# Side-chain replacements in a nanobody against a DUF1488 protein

A phenylalanine on a helix near the C-terminus marks the site studied here, on a DUF1488 family protein from Alphaproteobacteria. The binder is a 116-residue nanobody. All structures and outcomes come from structure prediction, with no laboratory measurement behind them.

Target sequence: MDEFYFSVNIDANRTLCLAPLTDRRLAMAGQELADTSGYFLFEQHGEGDFAKVEILAHVVSEDAVSRLRSQFNMS

Starting nanobody: EVQLVESGGGQVETGGSLRLSCQASGSISSIKVMAWFRQRPGKEREFVATIDISDGSPTYGSSVKGRFTISRDNAKSTVYLQMNSLKPEDTAVYYCYALLYRGTSWGQGTQVTVSS

Structure prediction before any mutation:
């Protein structure tokens, strides 16, 4: 269950996202992570549940999540 | 259509300081946010700092808050990362990133090495 998912469009095919990694998102990223808890900043390429995911950064602090959301103007 | 070039990396001893620069060129009026990420050896890339280009407000990762300062010089189309009280764990390739109104841009990275 996604409690929070924030995003902003990059261009026609890409979305910059700030959200927890669900099992589906982790599968679509295709990489193993030592710690999958908390929030991640990632790009989503395409739309829908099977869009490819490119992880940019792990965001462990709730304060950082809030500030990044505001700064990237995510909704 | 935006190119980013980092500079200012190098080797410094623990406790020292460095200032990284990221100069933007091209369609620079399209830049909304600039950021620094870093990748430490054997680690996943992590968020370091971001700055809103319009109002200059910054955000920092928890591991660097209080030690690093991001700033901008709009006249030079340059964003800086002032790194103070450097630790060996700050050793990484530092990447400049820009979110545009449409698109993104990445720099090539600059190496920072902090020796004990």
């Amino acid at each position: 269950m996604d409690e929070f998912y924030f995003s902003v469009n990059i261009d026609a095919n890409r979305t910059l996202c700030l959200a927890p990694l669900t099992d589906r998102r982790l599968a679509m990223a295709g990489q193993e992570l030592a710690d999958t808890s908390g929030y991640f900043l990632f790009e989503q390429h395409g739309e829908g549940d099977f869009a490819k995911v490119e992880i940019l950064a792990h965001v462990v602090s709730e304060d950082a999540v809030s500030r990044l959301r505001s700064q990237f103007n995510m909704s | 259509e935006v190119q980013l070039v980092e500079s200012g990396g190098g080797q410094v001893e623990t406790g020292g300081s460095l200032r990284l620069s990221c100069q933007a060129s091209g369609s620079i009026s399209s830049i909304k946010v600039m950021a620094w990420f870093r990748q430490r050896p054997g680690k996943e890339r992590e968020f370091v700092a971001t700055i809103d280009i319009s109002d200059g407000s910054p955000t920092y990762g928890s591991s660097v808050k209080g030690r690093f300062t991001i700033s901008r010089d709009n006249a030079k189309s340059t964003v800086y990362l002032q790194m103070n009280s450097l630790k060996p764990e700050d050793t990484a390739v530092y990447y400049c990133y820009a979110l545009l109104y449409r698109g993104t841009s990445w720099g090539q990275g600059t190496q920072v090495t902090v020796s004990s």

Numbering is sequential along each chain, without an antibody scheme, and residues belong to the nanobody unless marked as the target's. The site combines that helix, carrying target Gln71 and Phe72, with strands carrying target Ile10 and Leu56. Each variant is compared with the parent sequence, meaning the best design so far.

## p.Thr59Val

Problem: What happens when Thr59 in CDR2 becomes valine?

Solution: The variant is predicted to bind better and becomes the parent sequence. Threonine packs against target Arg67 and hydrogen-bonds to target Gln71. Valine, similar in shape but nonpolar, gives up the bond and packs against both residues plus target Leu68. The added hydrophobic contact probably outweighs the loss. Meanwhile, Tyr97 shifts its packing from target Phe72 to target Leu56.

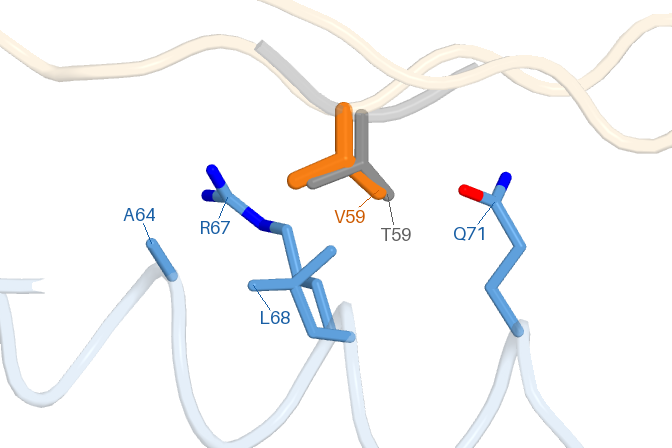
Close-up of p.Thr59Val with target Arg67, Leu68 and Gln71, showing the old side chain in gray, the new in orange and target residues in blue. Throughout, dashed lines are the polar contacts of just the one model drawn; only those that persist from model to model count as bonds in the text.

## p.Pro58Ile

Problem: How does isoleucine fare in place of CDR2's Pro58?

Solution: It ranks lower and is dropped. Both residues only graze target Gln71, so the contacts do not explain the decline.

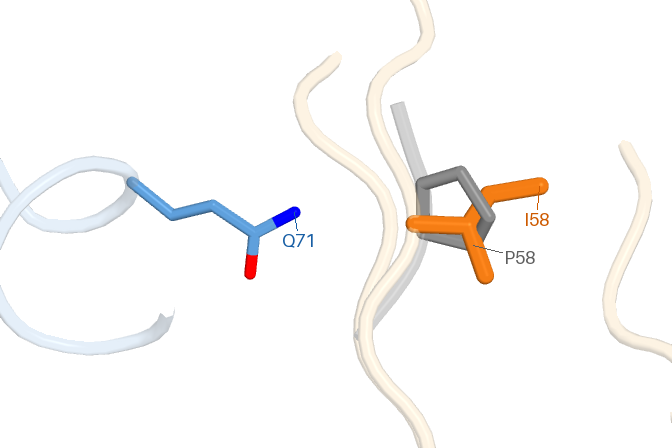
Position 58 in p.Pro58Ile, beside target Gln71.

## p.Thr104Phe

Problem: What follows when Thr104 in CDR3 becomes phenylalanine?

Solution: The variant scores far below the parent sequence and is discarded. Threonine packs on target Ile10 and hydrogen-bonds to target Arg14, whereas the variant has no reliable pose. The ring cannot make that bond and may be too bulky.

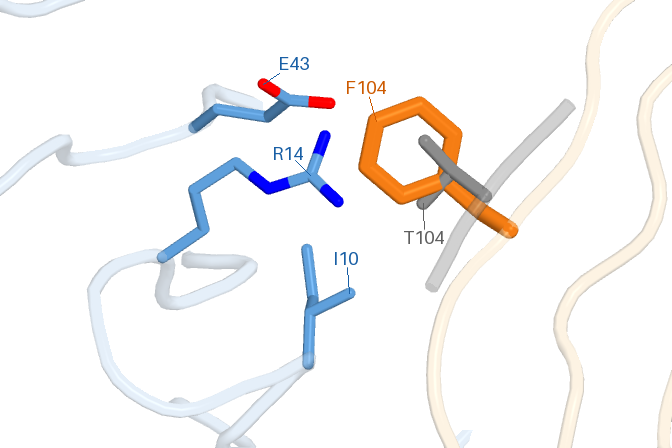
p.Thr104Phe with target Ile10, Arg14 and Glu43.

## p.Leu99Phe

Problem: What does phenylalanine do in place of CDR3's Leu99?

Solution: It is expected to enhance affinity and is carried forward. Leucine contacts target Leu16 and Phe72; phenylalanine keeps both and also reaches target Val8 and Ile10. The ring appears to fill this hydrophobic patch between helix and strands more completely.

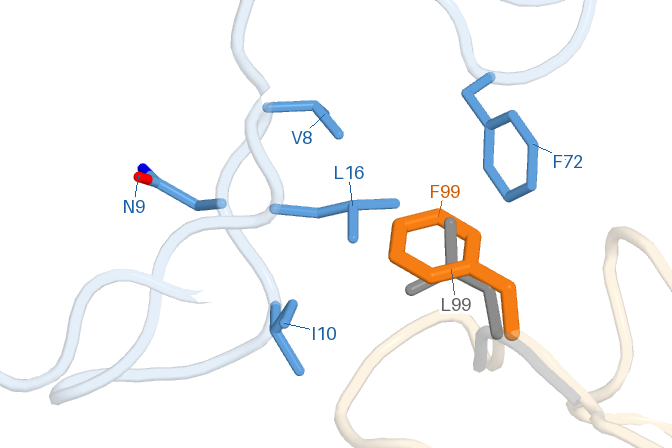
p.Leu99Phe among target Val8, Ile10, Leu16 and Phe72.

## p.Arg102Glu

Problem: What is the effect of reversing the charge at CDR3 position 102?

Solution: The ranking is essentially unchanged, and arginine stays. Either side chain packs against target Asp11. Although that neighbour is acidic, charge seems to matter little here.

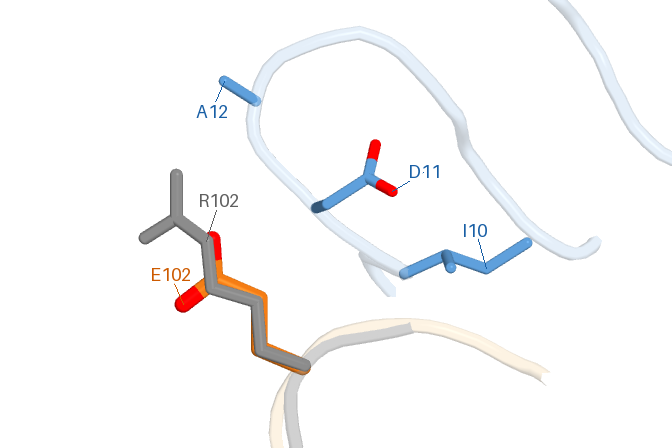
p.Arg102Glu next to target Asp11.

## p.Asp52Arg and p.Ser57Asn

Problem: How does CDR2 respond to arginine at 52 together with asparagine at 57?

Solution: This variant ranks higher and becomes the parent sequence. Asp52 only brushes target Gln71, while the longer arginine hydrogen-bonds to the backbone of target Ser70. Asn57 keeps serine's backbone hydrogen bond to target Gln71 and adds a second bond to it.

The framework also adjusts: Arg45 and Phe47 lose backbone bonds to target His58, Arg45 gains one to target Ile55, and Phe37 picks up target Leu56. Better polar pairing with the helix is a plausible cause, but neither replacement can be credited alone.

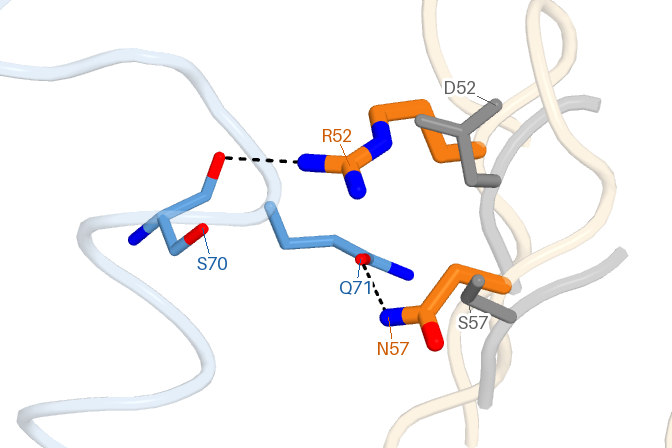
p.Asp52Arg and p.Ser57Asn with target Ser70 and Gln71.

## p.Tyr97Ile

Problem: What happens when Tyr97, at the base of CDR3, becomes isoleucine?

Solution: The variant is predicted to bind much worse and is set aside. Tyrosine packs on target Leu56, but isoleucine makes no consistent contact. Phe99 also loses target Val8 and Ile10, and Gly103 loses its backbone bond to target Ile10. The ring may therefore help position the whole loop.

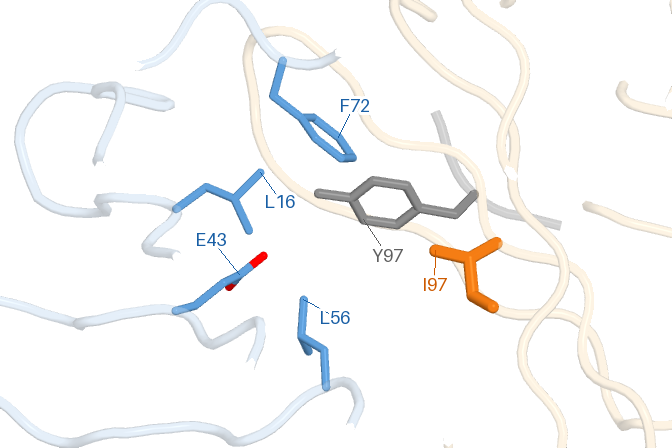
p.Tyr97Ile with target Leu16, Glu43, Leu56 and Phe72.

## p.Thr50Gln and p.Phe99Ala

Problem: What results from glutamine at CDR2 position 50 plus alanine at CDR3 position 99?

Solution: The pair ranks far lower and is not kept. In the parent sequence, Thr50 hydrogen-bonds to target Gln71 and packs on target Phe72, while Phe99 covers the hydrophobic patch. The variant cannot be placed with confidence. Alanine could leave a cavity and glutamine could crowd the helix, but their effects are not separable.

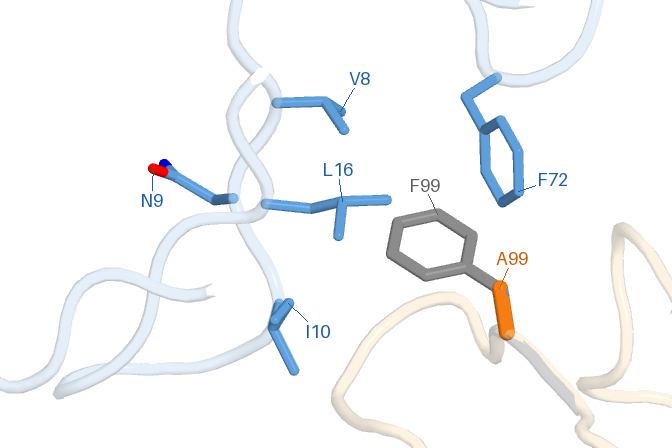
p.Phe99Ala with target Val8, Ile10, Leu16 and Phe72, the variant laid onto the earlier pose.

## p.Arg102Leu

Problem: How does nonpolar leucine compare with Arg102 in CDR3?

Solution: The two score about the same, so the parent sequence stands. Leucine also packs on target Asp11, and elsewhere Arg45 gains a salt bridge to target Glu54. With positive, negative and neutral residues all tolerated, position 102 looks permissive.

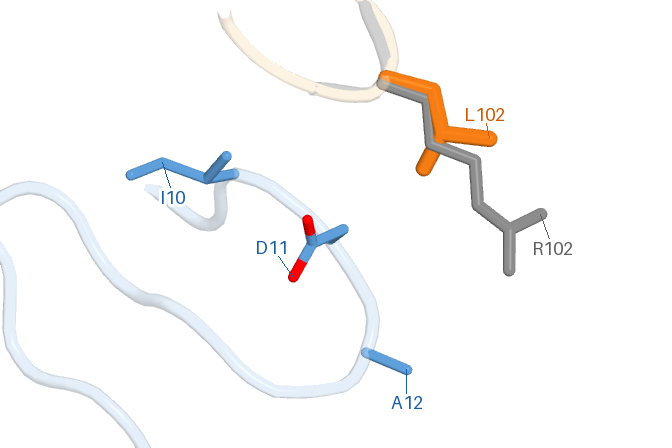
p.Arg102Leu beside target Asp11.

## p.Asn57Tyr

Problem: What does tyrosine do in place of CDR2's Asn57?

Solution: Predicted binding holds level, and asparagine is retained. Tyrosine keeps the backbone bond to target Gln71 but trades the second bond for one to target Arg67, perhaps an even exchange. The salt bridge from Arg45 to target Glu54 reappears, again without a net gain.

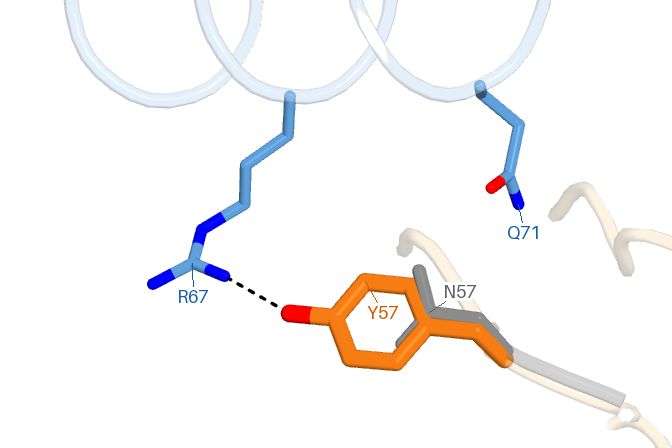
p.Asn57Tyr with target Arg67 and Gln71.

## p.Arg52Lys and p.Tyr97Leu

Problem: What follows from lysine at CDR2 position 52 combined with leucine at CDR3 position 97?

Solution: The combination is expected to reduce affinity sharply and is discarded. Arg52 bonds to the backbone of target Ser70 and Tyr97 packs on target Leu56, but no dependable pose emerges once both change. Lysine keeps the charge and leucine stays hydrophobic, yet both differ in shape from the originals. This variant alone cannot apportion the loss.

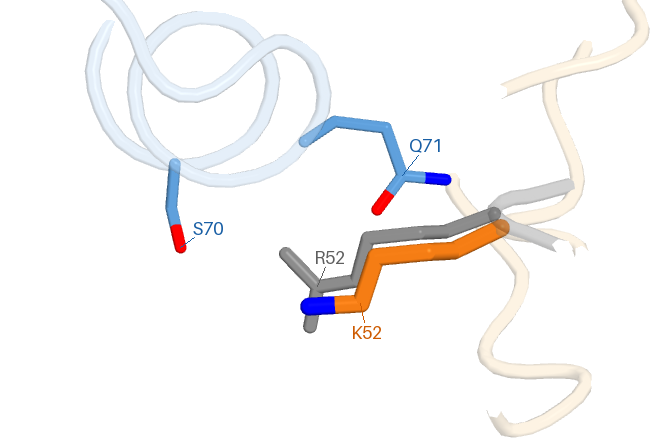
p.Arg52Lys with target Ser70 and Gln71, the variant laid onto the earlier pose.

## p.Gly103Phe

Problem: What happens when Gly103 in CDR3 becomes phenylalanine?

Solution: It scores far below the parent sequence, and glycine stays. Glycine forms a backbone-to-backbone hydrogen bond with target Ile10; phenylalanine merely skims target Ile10 and Arg14. The bond passes to Arg102, while Tyr97 and Thr104 gain bonds to target Glu43. This suggests that a side chain here shifts the loop into a less favorable arrangement.

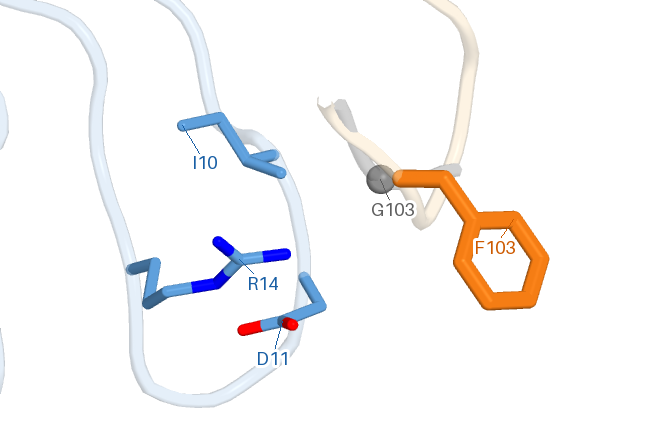
p.Gly103Phe with target Ile10, Asp11 and Arg14.

## p.Thr50Tyr

Problem: How does tyrosine fare in place of CDR2's Thr50?

Solution: The variant ranks much lower and is dropped. Threonine sits against target Gln71 and Phe72. With tyrosine, the nanobody takes a different pose, in which the ring packs on target Leu16, Glu43 and Leu56 and hydrogen-bonds to target Glu43. The original position probably lacks room for it.

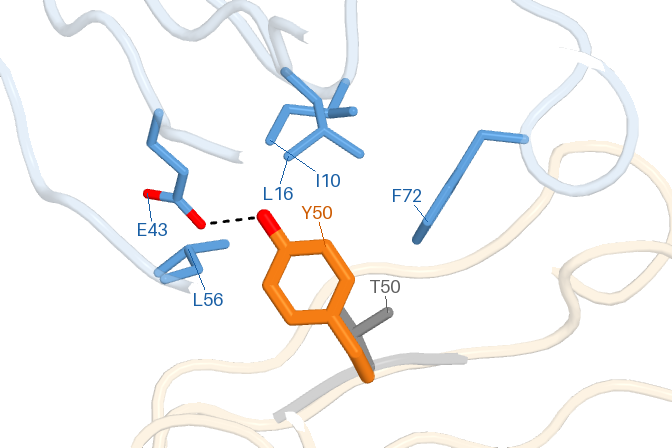
p.Thr50Tyr with target Leu16, Glu43, Leu56 and Phe72, the old binder laid onto the new pose.

## p.Tyr97Leu

Problem: What does leucine at CDR3 position 97 do by itself?

Solution: It is predicted to bind far worse and is not adopted. Where tyrosine rests on target Leu56, leucine yields no trustworthy pose, so hydrophobicity alone seems insufficient. This replacement could account for the earlier paired loss, leaving the effect of Lys52 unknown.

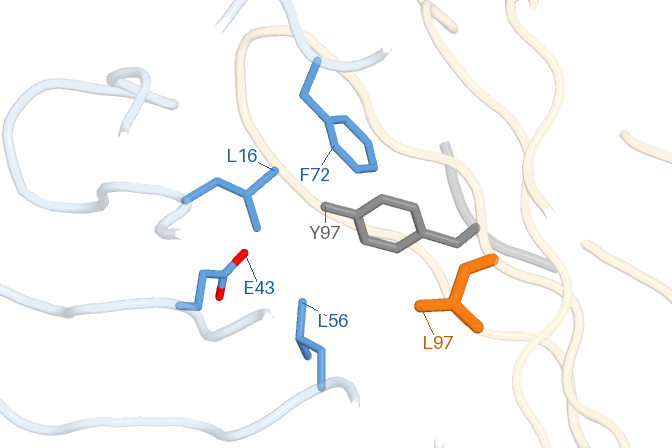
p.Tyr97Leu with target Leu16, Glu43, Leu56 and Phe72.

## p.Pro58Leu

Problem: What is the effect of leucine in place of CDR2's Pro58?

Solution: The variant roughly ties with the parent sequence, which is kept. Like proline, leucine hardly reaches target Gln71. Why it is tolerated when isoleucine ranked lower, in an earlier parent sequence, is unclear from the contacts.

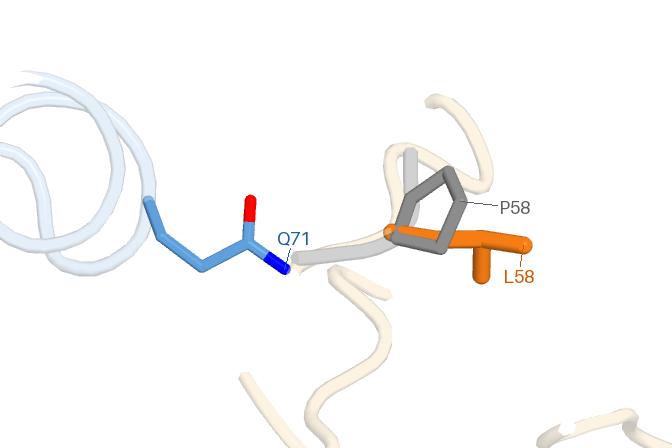
p.Pro58Leu beside target Gln71.

## p.Tyr97Asp

Problem: What happens with aspartate in place of CDR3's Tyr97?

Solution: A large drop in affinity is expected, and tyrosine remains. The parent sequence packs this position on target Leu56, while the variant's placement is uncertain. Aspartate, like isoleucine and leucine, lacks the ring's reach, and its charge may also clash with nearby target Glu43.

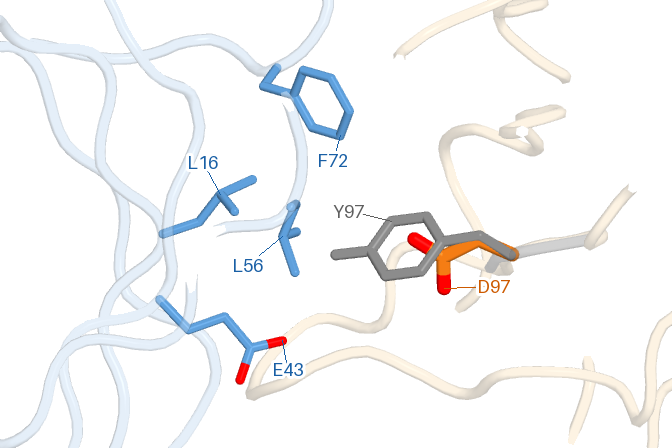
p.Tyr97Asp with target Glu43, Leu56 and Phe72, the variant laid onto the earlier pose.

## p.Phe99Val

Problem: How does valine compare with Phe99 in CDR3?

Solution: Valine scores far below it and is discarded. It keeps target Phe72 but loses target Val8, Ile10 and Leu16. New bonds from Tyr97 and Thr104 to target Glu43 do not compensate. Together with the leucine result, this suggests that the patch needs a large hydrophobic side chain.

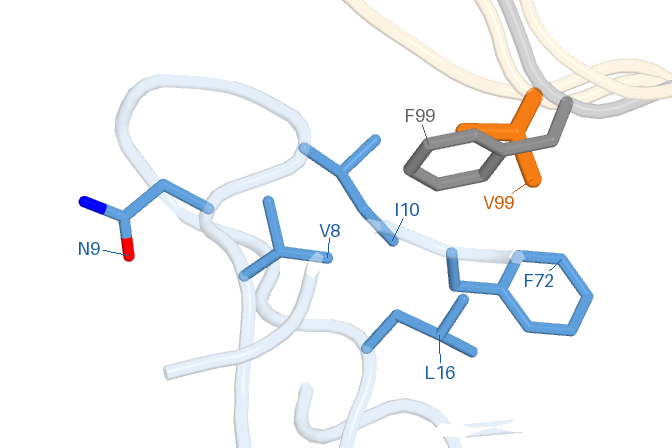
p.Phe99Val among target Val8, Ile10, Leu16 and Phe72.

## p.Val33Tyr and p.Ile51Val

Problem: What results from tyrosine at CDR1 position 33 plus valine at CDR2 position 51?

Solution: The variant ranks far lower and is set aside. Val33 packs on target Gln71 and Phe72, whereas Ile51 scarcely meets target Gln71. With both replaced, no convincing pose is found. Crowding by tyrosine is plausible, though neither replacement is tested alone.

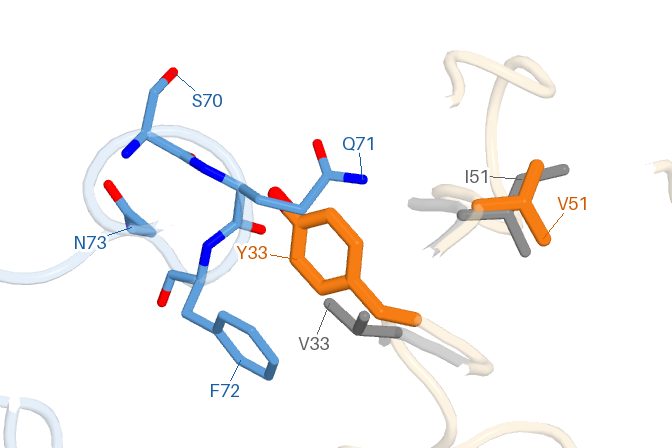
p.Val33Tyr and p.Ile51Val with target Gln71 and Phe72, the variant laid onto the earlier pose.

## p.Arg52Ser and p.Gly103Ser

Problem: What follows from serine at both CDR2 position 52 and CDR3 position 103?

Solution: The pair is predicted to bind worse, so the parent sequence stands. Ser52 loses arginine's bond to the backbone of target Ser70, and Ser103 loses glycine's backbone bond to target Ile10. Asn57 also gives up its second bond to target Gln71. Either replacement, or both, could be responsible.

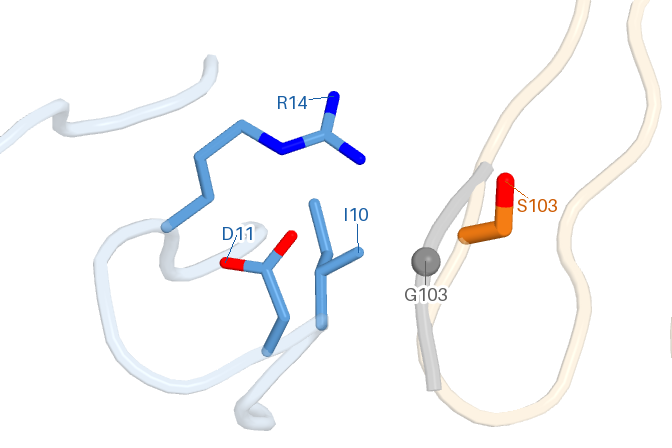
p.Gly103Ser with target Ile10, Asp11 and Arg14.

## The resulting design

The best design carries p.Asp52Arg, p.Ser57Asn, p.Thr59Val and p.Leu99Phe. It ranks far above the starting nanobody, with a moderately confident predicted interface.

Final sequence: EVQLVESGGGQVETGGSLRLSCQASGSISSIKVMAWFRQRPGKEREFVATIRISDGNPVYGSSVKGRFTISRDNAKSTVYLQMNSLKPEDTAVYYCYAFLYRGTSWGQGTQVTVSS

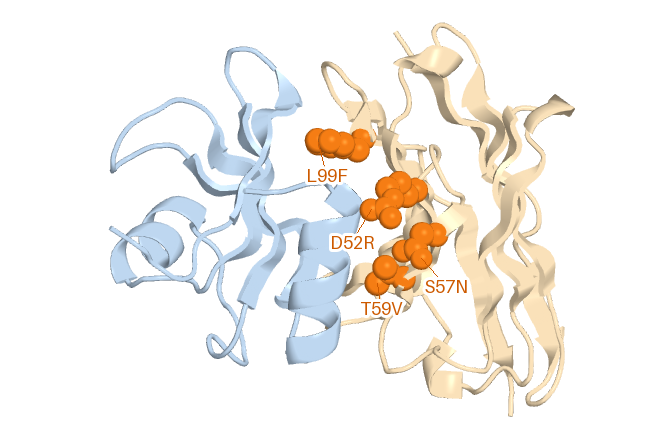
The whole final complex, with the target pale blue, the nanobody pale orange and side chains that differ from the start as orange spheres.

## What this target wants from a binder

On the hydrophobic patch, the predictions favor aromatic residues: Phe99 spanning target Val8, Ile10, Leu16 and Phe72, and Tyr97 on target Leu56. Beside target Ile10 and Arg14, they favor Gly103 for its backbone bond and the small, polar Thr104.

Along the helix, they favor compact Thr50, nonpolar Val59 against target Leu68, and Arg52 with Asn57 as hydrogen-bonding partners for target Ser70 and Gln71. Tyrosine serves about equally at 57. Val33 and framework residues Phe37, Phe47 and Trp106 add packing, but are not tested individually. Position 102 accepts varied chemistry, and position 58 offers no gain in these variants.

The predictions argue against smaller side chains at 97 or 99 and against bulky rings at 50, 103 or 104.